Q: The target is a gamma-glutamylcyclotransferase from Paenibacillaceae.

Target sequence: MYGESGRHTIRVFVYGTLLPGMPNRHIIEPYVRAMQPGRVRGRLLDAGSYPALVLEPAIGLRFVRGNWTDIDADGLPVLDELEEFYGIEEKNDYERVWIRDADEPNHEGWVYVWPTARGYPEAAGDWWPDAASNSRNRS

Starting minibinder: SIEVTEEELKRHGLYHNGEPPEDGDILRAIFQEKEDGERAYYLYEFKVEKNEETGTYKLTLLSKEKLR

Predicted structure:
Amino acid sequence: MYGESGRHTIRVFVYGTLLPGMPNRHIIEPYVRAMQPGRVRGRLLDAGSYPALVLEPAIGLRFVRGNWTDIDADGLPVLDELEEFYGIEEKNDYERVWIRDADEPNHEGWVYVWPTARGYPEAAGDWWPDAASNSRNRS
Amino acid sequence: SIEVTEEELKRHGLYHNGEPPEDGDILRAIFQEKEDGERAYYLYEFKVEKNEETGTYKLTLLSKEKLR
């Protein structure tokens, strides 16, 4: 590739409100080109209406399920805005980093994470749609 | 090439899986660069050489590709 074309895609691990059927999915839907399930090592935190992933060192035994999602590069600014990532070394909410699938080492790409847990509790499980559904059912 | 500490790698989002890179790894970063008042997004790939004596990392640019 000689750096040409607006058909560049990036691969993003989606594990929260951007999953199919979740509240913010419609924001990225126009840019989605492919998806496949996967999981990563990390802790899934429950911030109420949305989750956050905190990555776990290689010795960690916690996993988070999600979708490896191929997104048209034109969607990258849309994702950054949603996650409040303004750039490397900026004051950000989520950080955009590179990660590998826990089981399939050739599956790798970008993910938005928190550097720390910020005192939030862990979600009730490893799949945000289930954890979020249980929380809403209690009201 | 540039030489960076582990802390600098973490600040620049150049960690893989929340861990420092290994010698010989390829690191990737997407940087936003201003071009005529708009943001361009570039994918950078670096070759990593770990200096065990100093605990630092030498990053050599392998490629820079405009994404949008």

All structures and outcomes here are computed predictions about the interface, not measurements.

In the first trial, what follows from mutating the binder's Arg28 to Pro in strand 2 and Tyr41 to His in strand 3?

A: The modelled interface deteriorates sharply, so the starting design remains the reference. Arg28 originally lies against target Trp98 and Trp110, and Tyr41 against target Leu76 and Pro77. The variant cannot be placed reliably. Proline may disrupt the strand, while histidine offers less nonpolar surface.

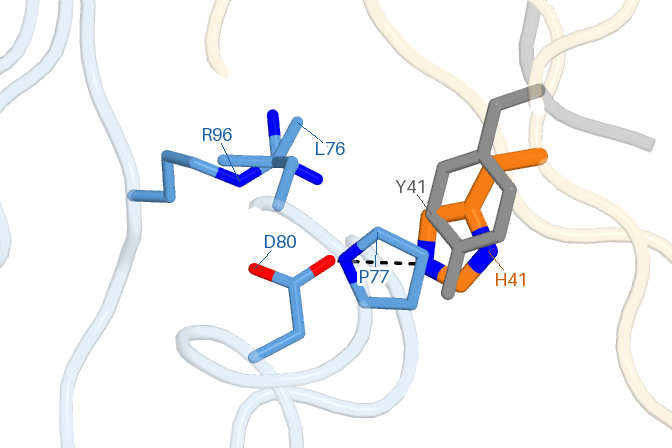
Tyr41 to His near target Leu76, Pro77 and Asp80, with the old side chain gray, the new one orange and target residues blue. Only one of the repeated predictions is pictured each time, with dashes for its possible hydrogen bonds; only those that persist from model to model count as bonds in the text.

Q: What about Ala29 to Gly in strand 2, with Lys66 to Arg and Arg68 to Leu in strand 4?

A: Predicted affinity decreases, and the reference stands. Leu68 touches target Ala73 and Pro77 but cannot form Arg68's salt bridge to target Asp74. That loss may outweigh a new hydrogen bond from binder Tyr41 to target Asp80. Positions 29 and 66 make only marginal contact throughout.

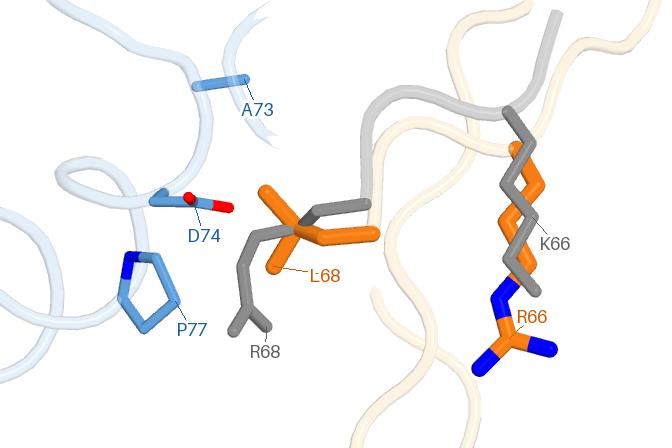
Arg68 to Leu and Lys66 to Arg, with target Ala73, Asp74 and Pro77.

Q: And Glu65 to Asp with Lys66 to Arg, both in strand 4?

A: Predicted binding is essentially unchanged, so neither is adopted. The shorter Asp65 loses glutamate's hydrogen bond to target His8, while Arg66 gains one through its backbone, perhaps compensating.

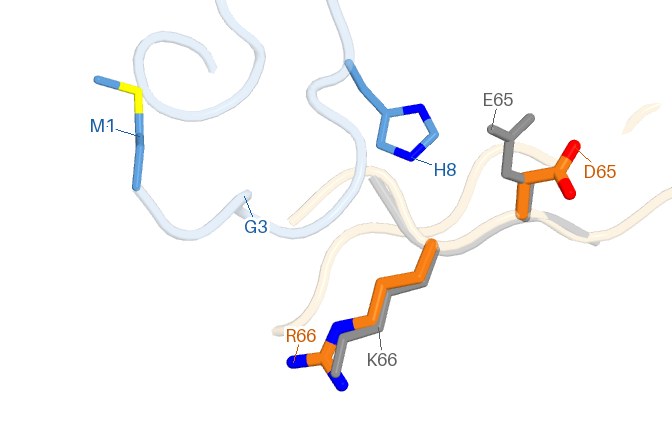
Glu65 to Asp and Lys66 to Arg near target His8.

Q: How does Glu19 to Arg in a loop fare with Leu43 to Val in strand 3?

A: The pair is computed to be strongly unfavorable and is dropped. Glu19 rests on target Pro57 and hydrogen-bonds to the backbone of target Ala58, while Leu43 grazes target Trp110. No dependable pose emerges afterward, so the charge reversal and the shorter side chain both remain suspects.

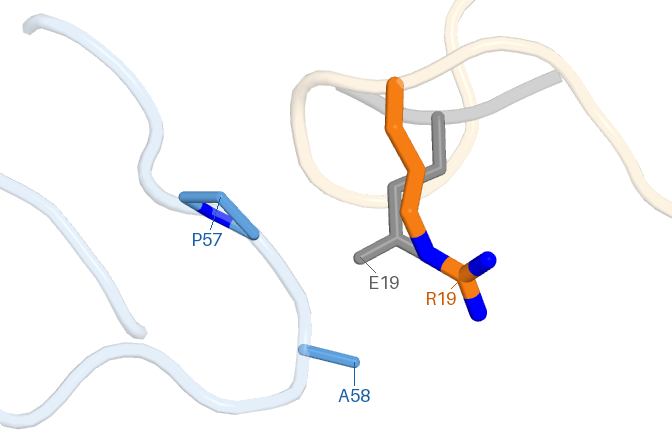
Glu19 to Arg beside target Pro57 and Ala58.

Q: What of His12 to Leu in helix 1 and Gly13 to His in the adjoining loop?

A: The modelled interface improves, and this becomes the reference. Leu12 gives up a hydrogen bond to target Glu89. However, where glycine hardly made contact, His13 nestles against target Phe85, Ile88, Glu95 and Val97, hydrogen-bonding to Glu95 and the Arg96 backbone. A polar ring seems suited to this mixed surface. Binder Arg11 also settles against target Glu89, and binder Arg28 gains a salt bridge to target Glu108.

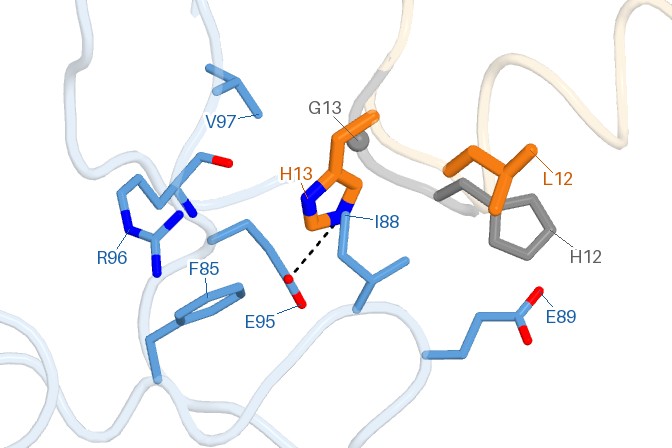
Gly13 to His and His12 to Leu among target Phe85, Ile88, Glu89, Glu95 and Val97.

Q: How about Arg11 to Asn in helix 1 and Leu67 to Phe in strand 4?

A: Predicted affinity decreases steeply, and both are discarded. Neutral Asn11 loses the salt bridge to target Glu89, and binder Arg28 slips off target Trp110. Phe67 keeps contact with target His8 and adds Ala73 and Leu76, apparently without making up the difference.

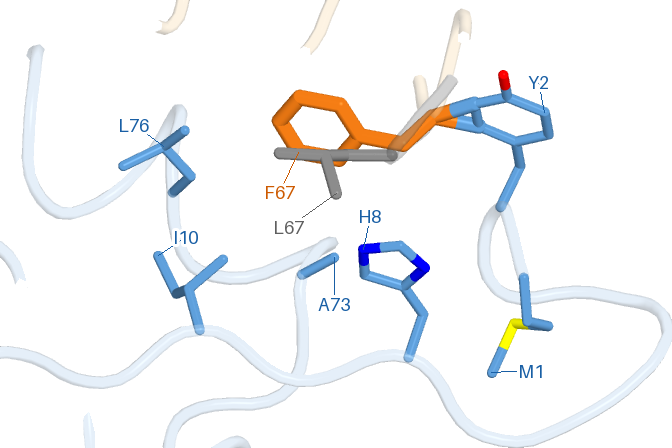
Leu67 to Phe near target His8, Ala73 and Leu76.

Q: What happens with Tyr15 to Arg in a loop and Arg39 to Lys in strand 3?

A: This is predicted to improve binding, and both join the reference. Position 15 only brushes target Trp98 either way, and Lys39 loses a faint contact with target Tyr86. The contacts do not explain the gain.

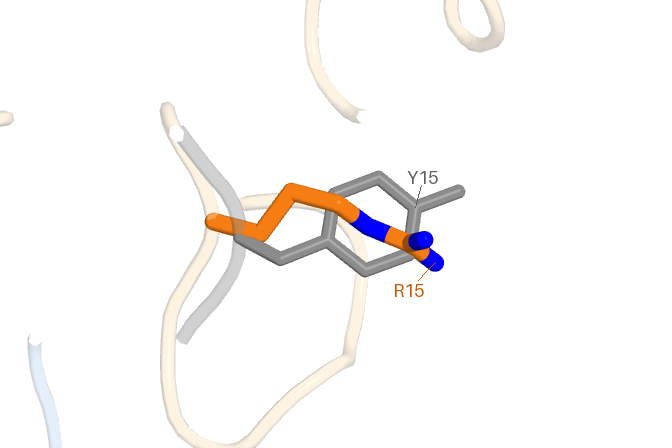
Tyr15 to Arg, with no target residue close enough to be drawn.

Q: And the loop mutations His13 to Pro, His16 to Ser and Asn17 to Ile?

A: They are computed to be highly unfavorable and are not kept. In the reference, His13 bonds to target Glu95 and Arg96, His16 to target Arg100, and Asn17 to that arginine's backbone. The variant's placement is uncertain, plausibly because proline and isoleucine side chains cannot form hydrogen bonds and serine has little reach.

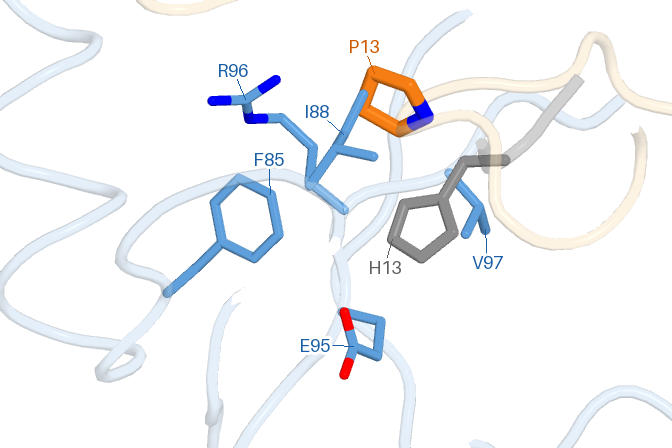
His13 to Pro, overlaid on the reference pose, near target Phe85, Ile88 and Glu95.

Q: What about Arg11 to Pro in helix 1 and Arg28 to His in strand 2?

A: The modelled interface deteriorates, leaving the reference in place. Pro11 still touches target Glu89, and His28 target Trp98 and Trp110, but the salt bridges to target Glu89 and Glu108 vanish. Binder His13 also loses both hydrogen bonds. Shape contact alone seems a poor substitute for these polar links.

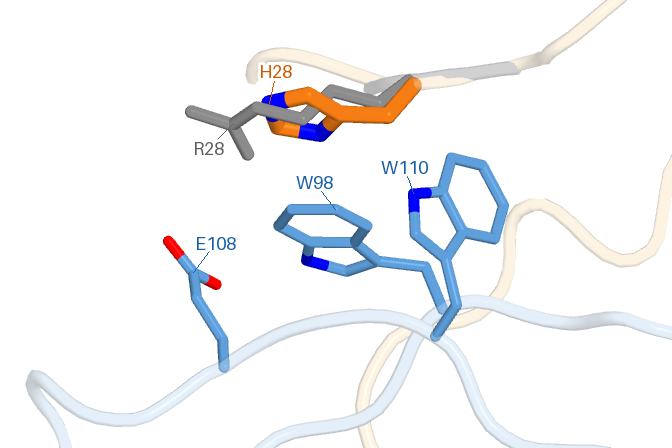
Arg28 to His beside target Trp98, Glu108 and Trp110.

Q: What comes of His16 to Asn in the loop, Ile30 to Gly in strand 2 and Val48 to Ala in strand 3?

A: Predicted affinity increases, making this the reference. Asn16 preserves the hydrogen bond to target Arg100, and position 48 stays off the interface. Gly30 surrenders isoleucine's packing with target Leu76 and Trp110, but binder Leu43 now meets target Trp98 and binder Gln32 bonds to target Asp80. Removing bulk may let the sheet resettle, although binder Arg28 leaves target Trp110 and nears the like-charged target Arg100. No single mutation can be credited.

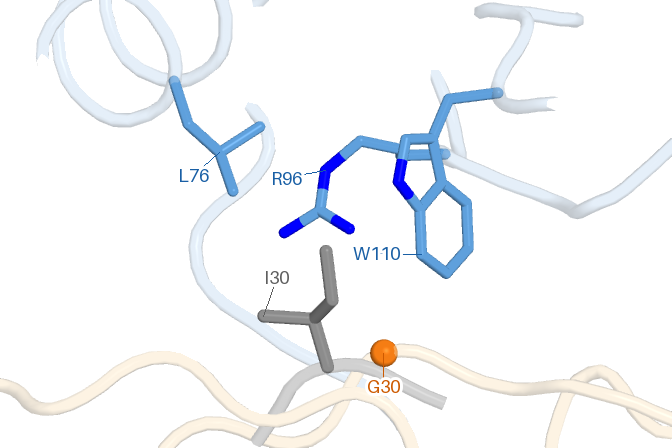
Ile30 to Gly near target Leu76, Arg96 and Trp110.

Q: How do Arg28 to Met in strand 2 and Arg68 to Lys in strand 4 compare?

A: They are predicted to impair binding greatly, so both arginines stay. Met28 keeps contact with target Trp98 and avoids repulsion from target Arg100, but forfeits the salt bridge to target Glu108, a likely cost. Lys68 still pairs with target Asp74 but no longer touches target Ala73.

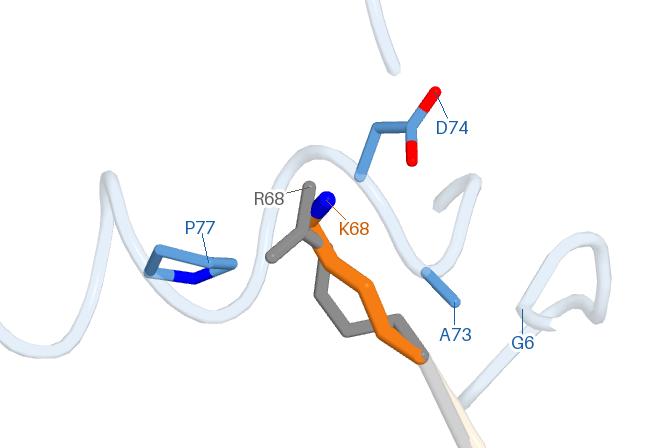
Arg68 to Lys beside target Ala73, Asp74 and Pro77.

Q: And Phe31 to His in strand 2 with Glu65 to Asp in strand 4?

A: Predicted affinity decreases sharply, and the reference holds. Phe31 leans on target Ile88, whereas the more polar His31 finds no lasting contact. Asp65 loses only a slight touch on target His8 and appeared in an earlier neutral trial, so the lost hydrophobic contact is the likelier cause.

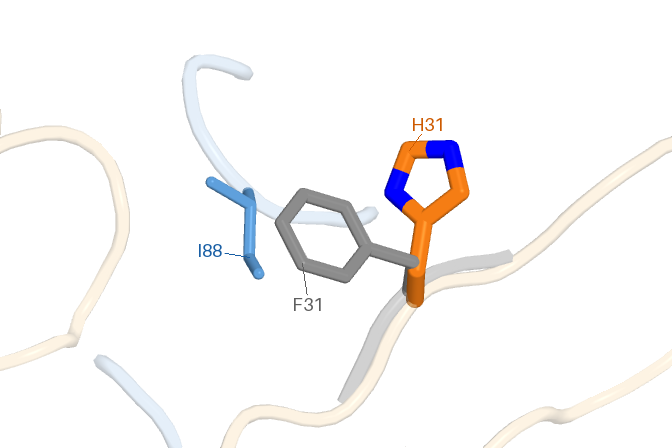
Phe31 to His beside target Ile88.

Q: What about Lys66 to Glu, Leu67 to Ile and Arg68 to Lys, all in strand 4?

A: The modelled interface deteriorates badly, and none is retained. The backbones of Lys66 and Leu67 bond to target His8, and Arg68 pairs with target Asp74. With no credible pose for the variant, the cause is unclear, though added negative charge may suit this end poorly.

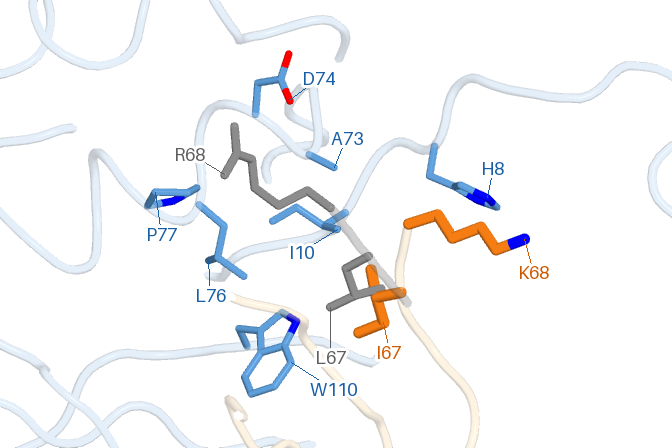
Leu67 to Ile and Arg68 to Lys near target His8, Ala73 and Asp74.

Q: How does Arg11 to Thr in helix 1 fare with Asn16 to Glu in the loop?

A: The combination is computed to be very unfavorable and is set aside, its position on the target unresolved. Threonine cannot reproduce Arg11's salt bridge to target Glu89. Glutamate could in principle pair with Asn16's partner, target Arg100, but nothing here supports that.

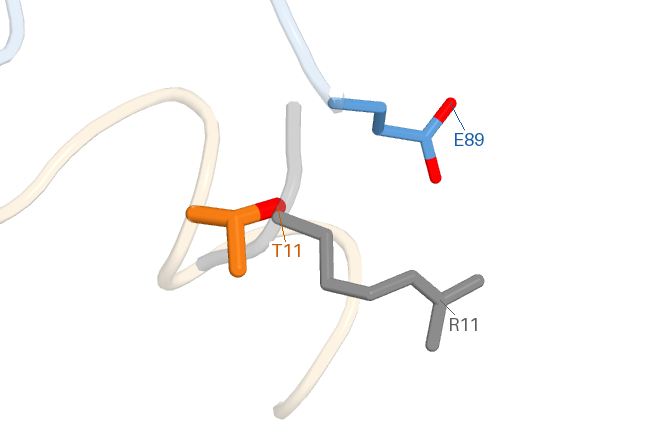
Arg11 to Thr, overlaid on the reference pose, beside target Glu89.

Q: What of Gly18 to Ile in the loop, Ile26 to Arg in strand 2 and Leu67 to Asp in strand 4?

A: Predicted affinity decreases heavily, so the reference is unchanged. Gly18 and Ile26 only skim target Leu55 and Arg100, respectively, while Leu67's backbone bonds to target His8. The variant has no reliable pose. Isoleucine may strain the loop, Arg26 may repel target Arg100, and Asp67 brings charge to a largely nonpolar patch.

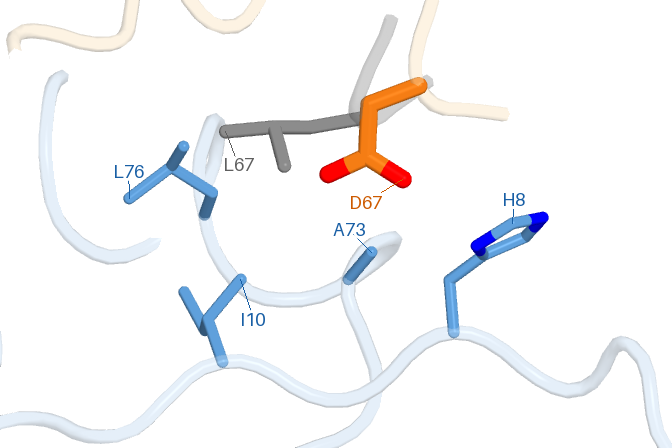
Leu67 to Asp near target His8, Ile10, Ala73 and Leu76.

Q: And Arg11 to Leu in helix 1 with Arg28 to Tyr in strand 2?

A: These are predicted to impair binding severely and are left out. No convincing complex forms in the model. Neither replacement is positively charged, so the salt bridges to target Glu89 and Glu108 are presumably lost.

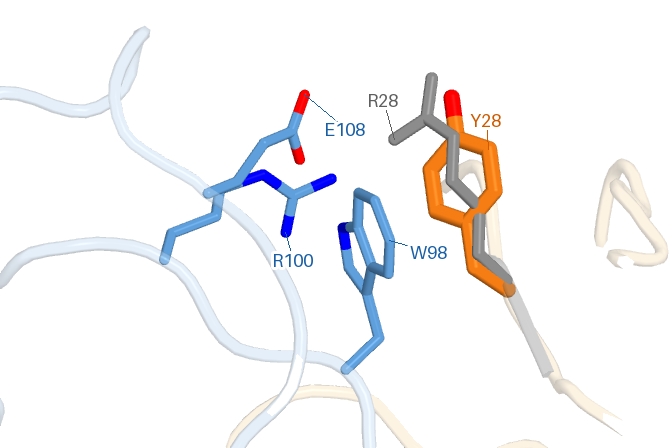
Arg28 to Tyr, overlaid on the reference pose, near target Trp98, Arg100 and Glu108.

Q: What about Leu12 to Ala in helix 1, Asn16 to Tyr in the loop and Gln32 to Glu in strand 2?

A: The modelled interface deteriorates greatly, and the reference stays. Leu12 lightly touches target Ile88 and Glu89, Asn16 bonds to target Arg100, and Gln32 to target Asp80. The new pose is uncertain, but Glu32 could turn a hydrogen bond into repulsion, and Tyr16 may be too bulky.

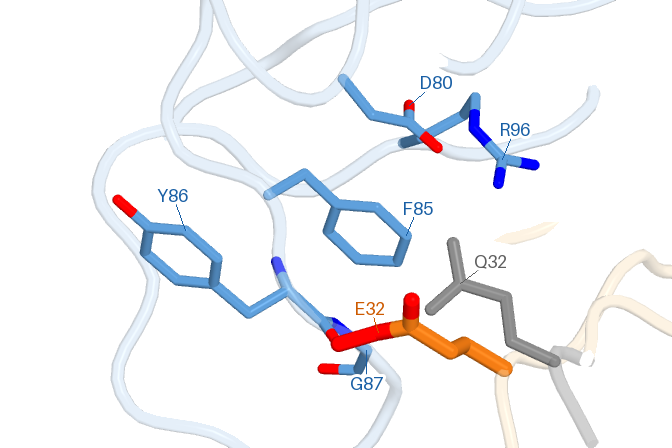
Gln32 to Glu near target Asp80 and Arg96.

Q: Which design is best overall?

A: The one combining His12 to Leu, Gly13 to His, Tyr15 to Arg, His16 to Asn, Ile30 to Gly, Arg39 to Lys and Val48 to Ala. Its predicted binding is far better than the starting design's, and its interface is modelled with confidence.

Final sequence: SIEVTEEELKRLHLRNNGEPPEDGDILRAGFQEKEDGEKAYYLYEFKAEKNEETGTYKLTLLSKEKLR

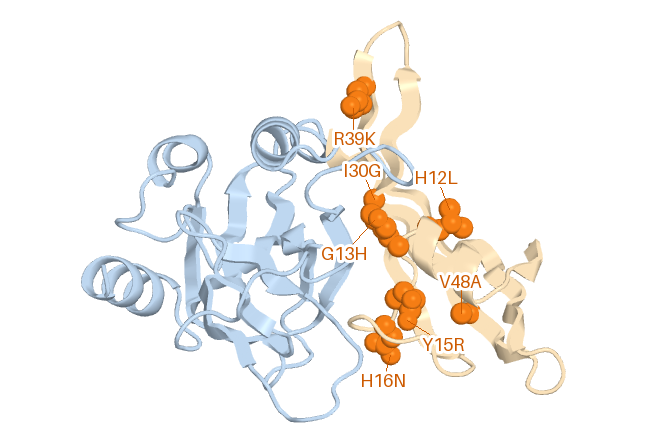
The final complex, with the target pale blue, the binder pale orange and side chains that differ from the start as orange spheres.

Q: What does this target want from a binder?

A: The predictions favor arginines at binder positions 11, 28 and 68, paired with target Glu89, Glu108 and Asp74. They also favor histidine at 13, combining packing with hydrogen bonds around target Glu95, and neutral polar side chains at 16, 17 and 32, facing target Arg100 and Asp80.

Nonpolar contact comes from binder Phe31 on target Ile88, Tyr41 on target Leu76 and Pro77, and Leu43 on target Trp98 and Trp110. Binder Glu19 rests on target Pro57, the backbone at 66 and 67 holds target His8, and position 30 needs no bulk.

Because mutations came in groups, these preferences are inferences. The predictions argue against replacing the three arginines, even with lysine at 68, and against prolines at contact positions, a more polar ring at 31 or 41, and acidic side chains at 32, 66 or 67.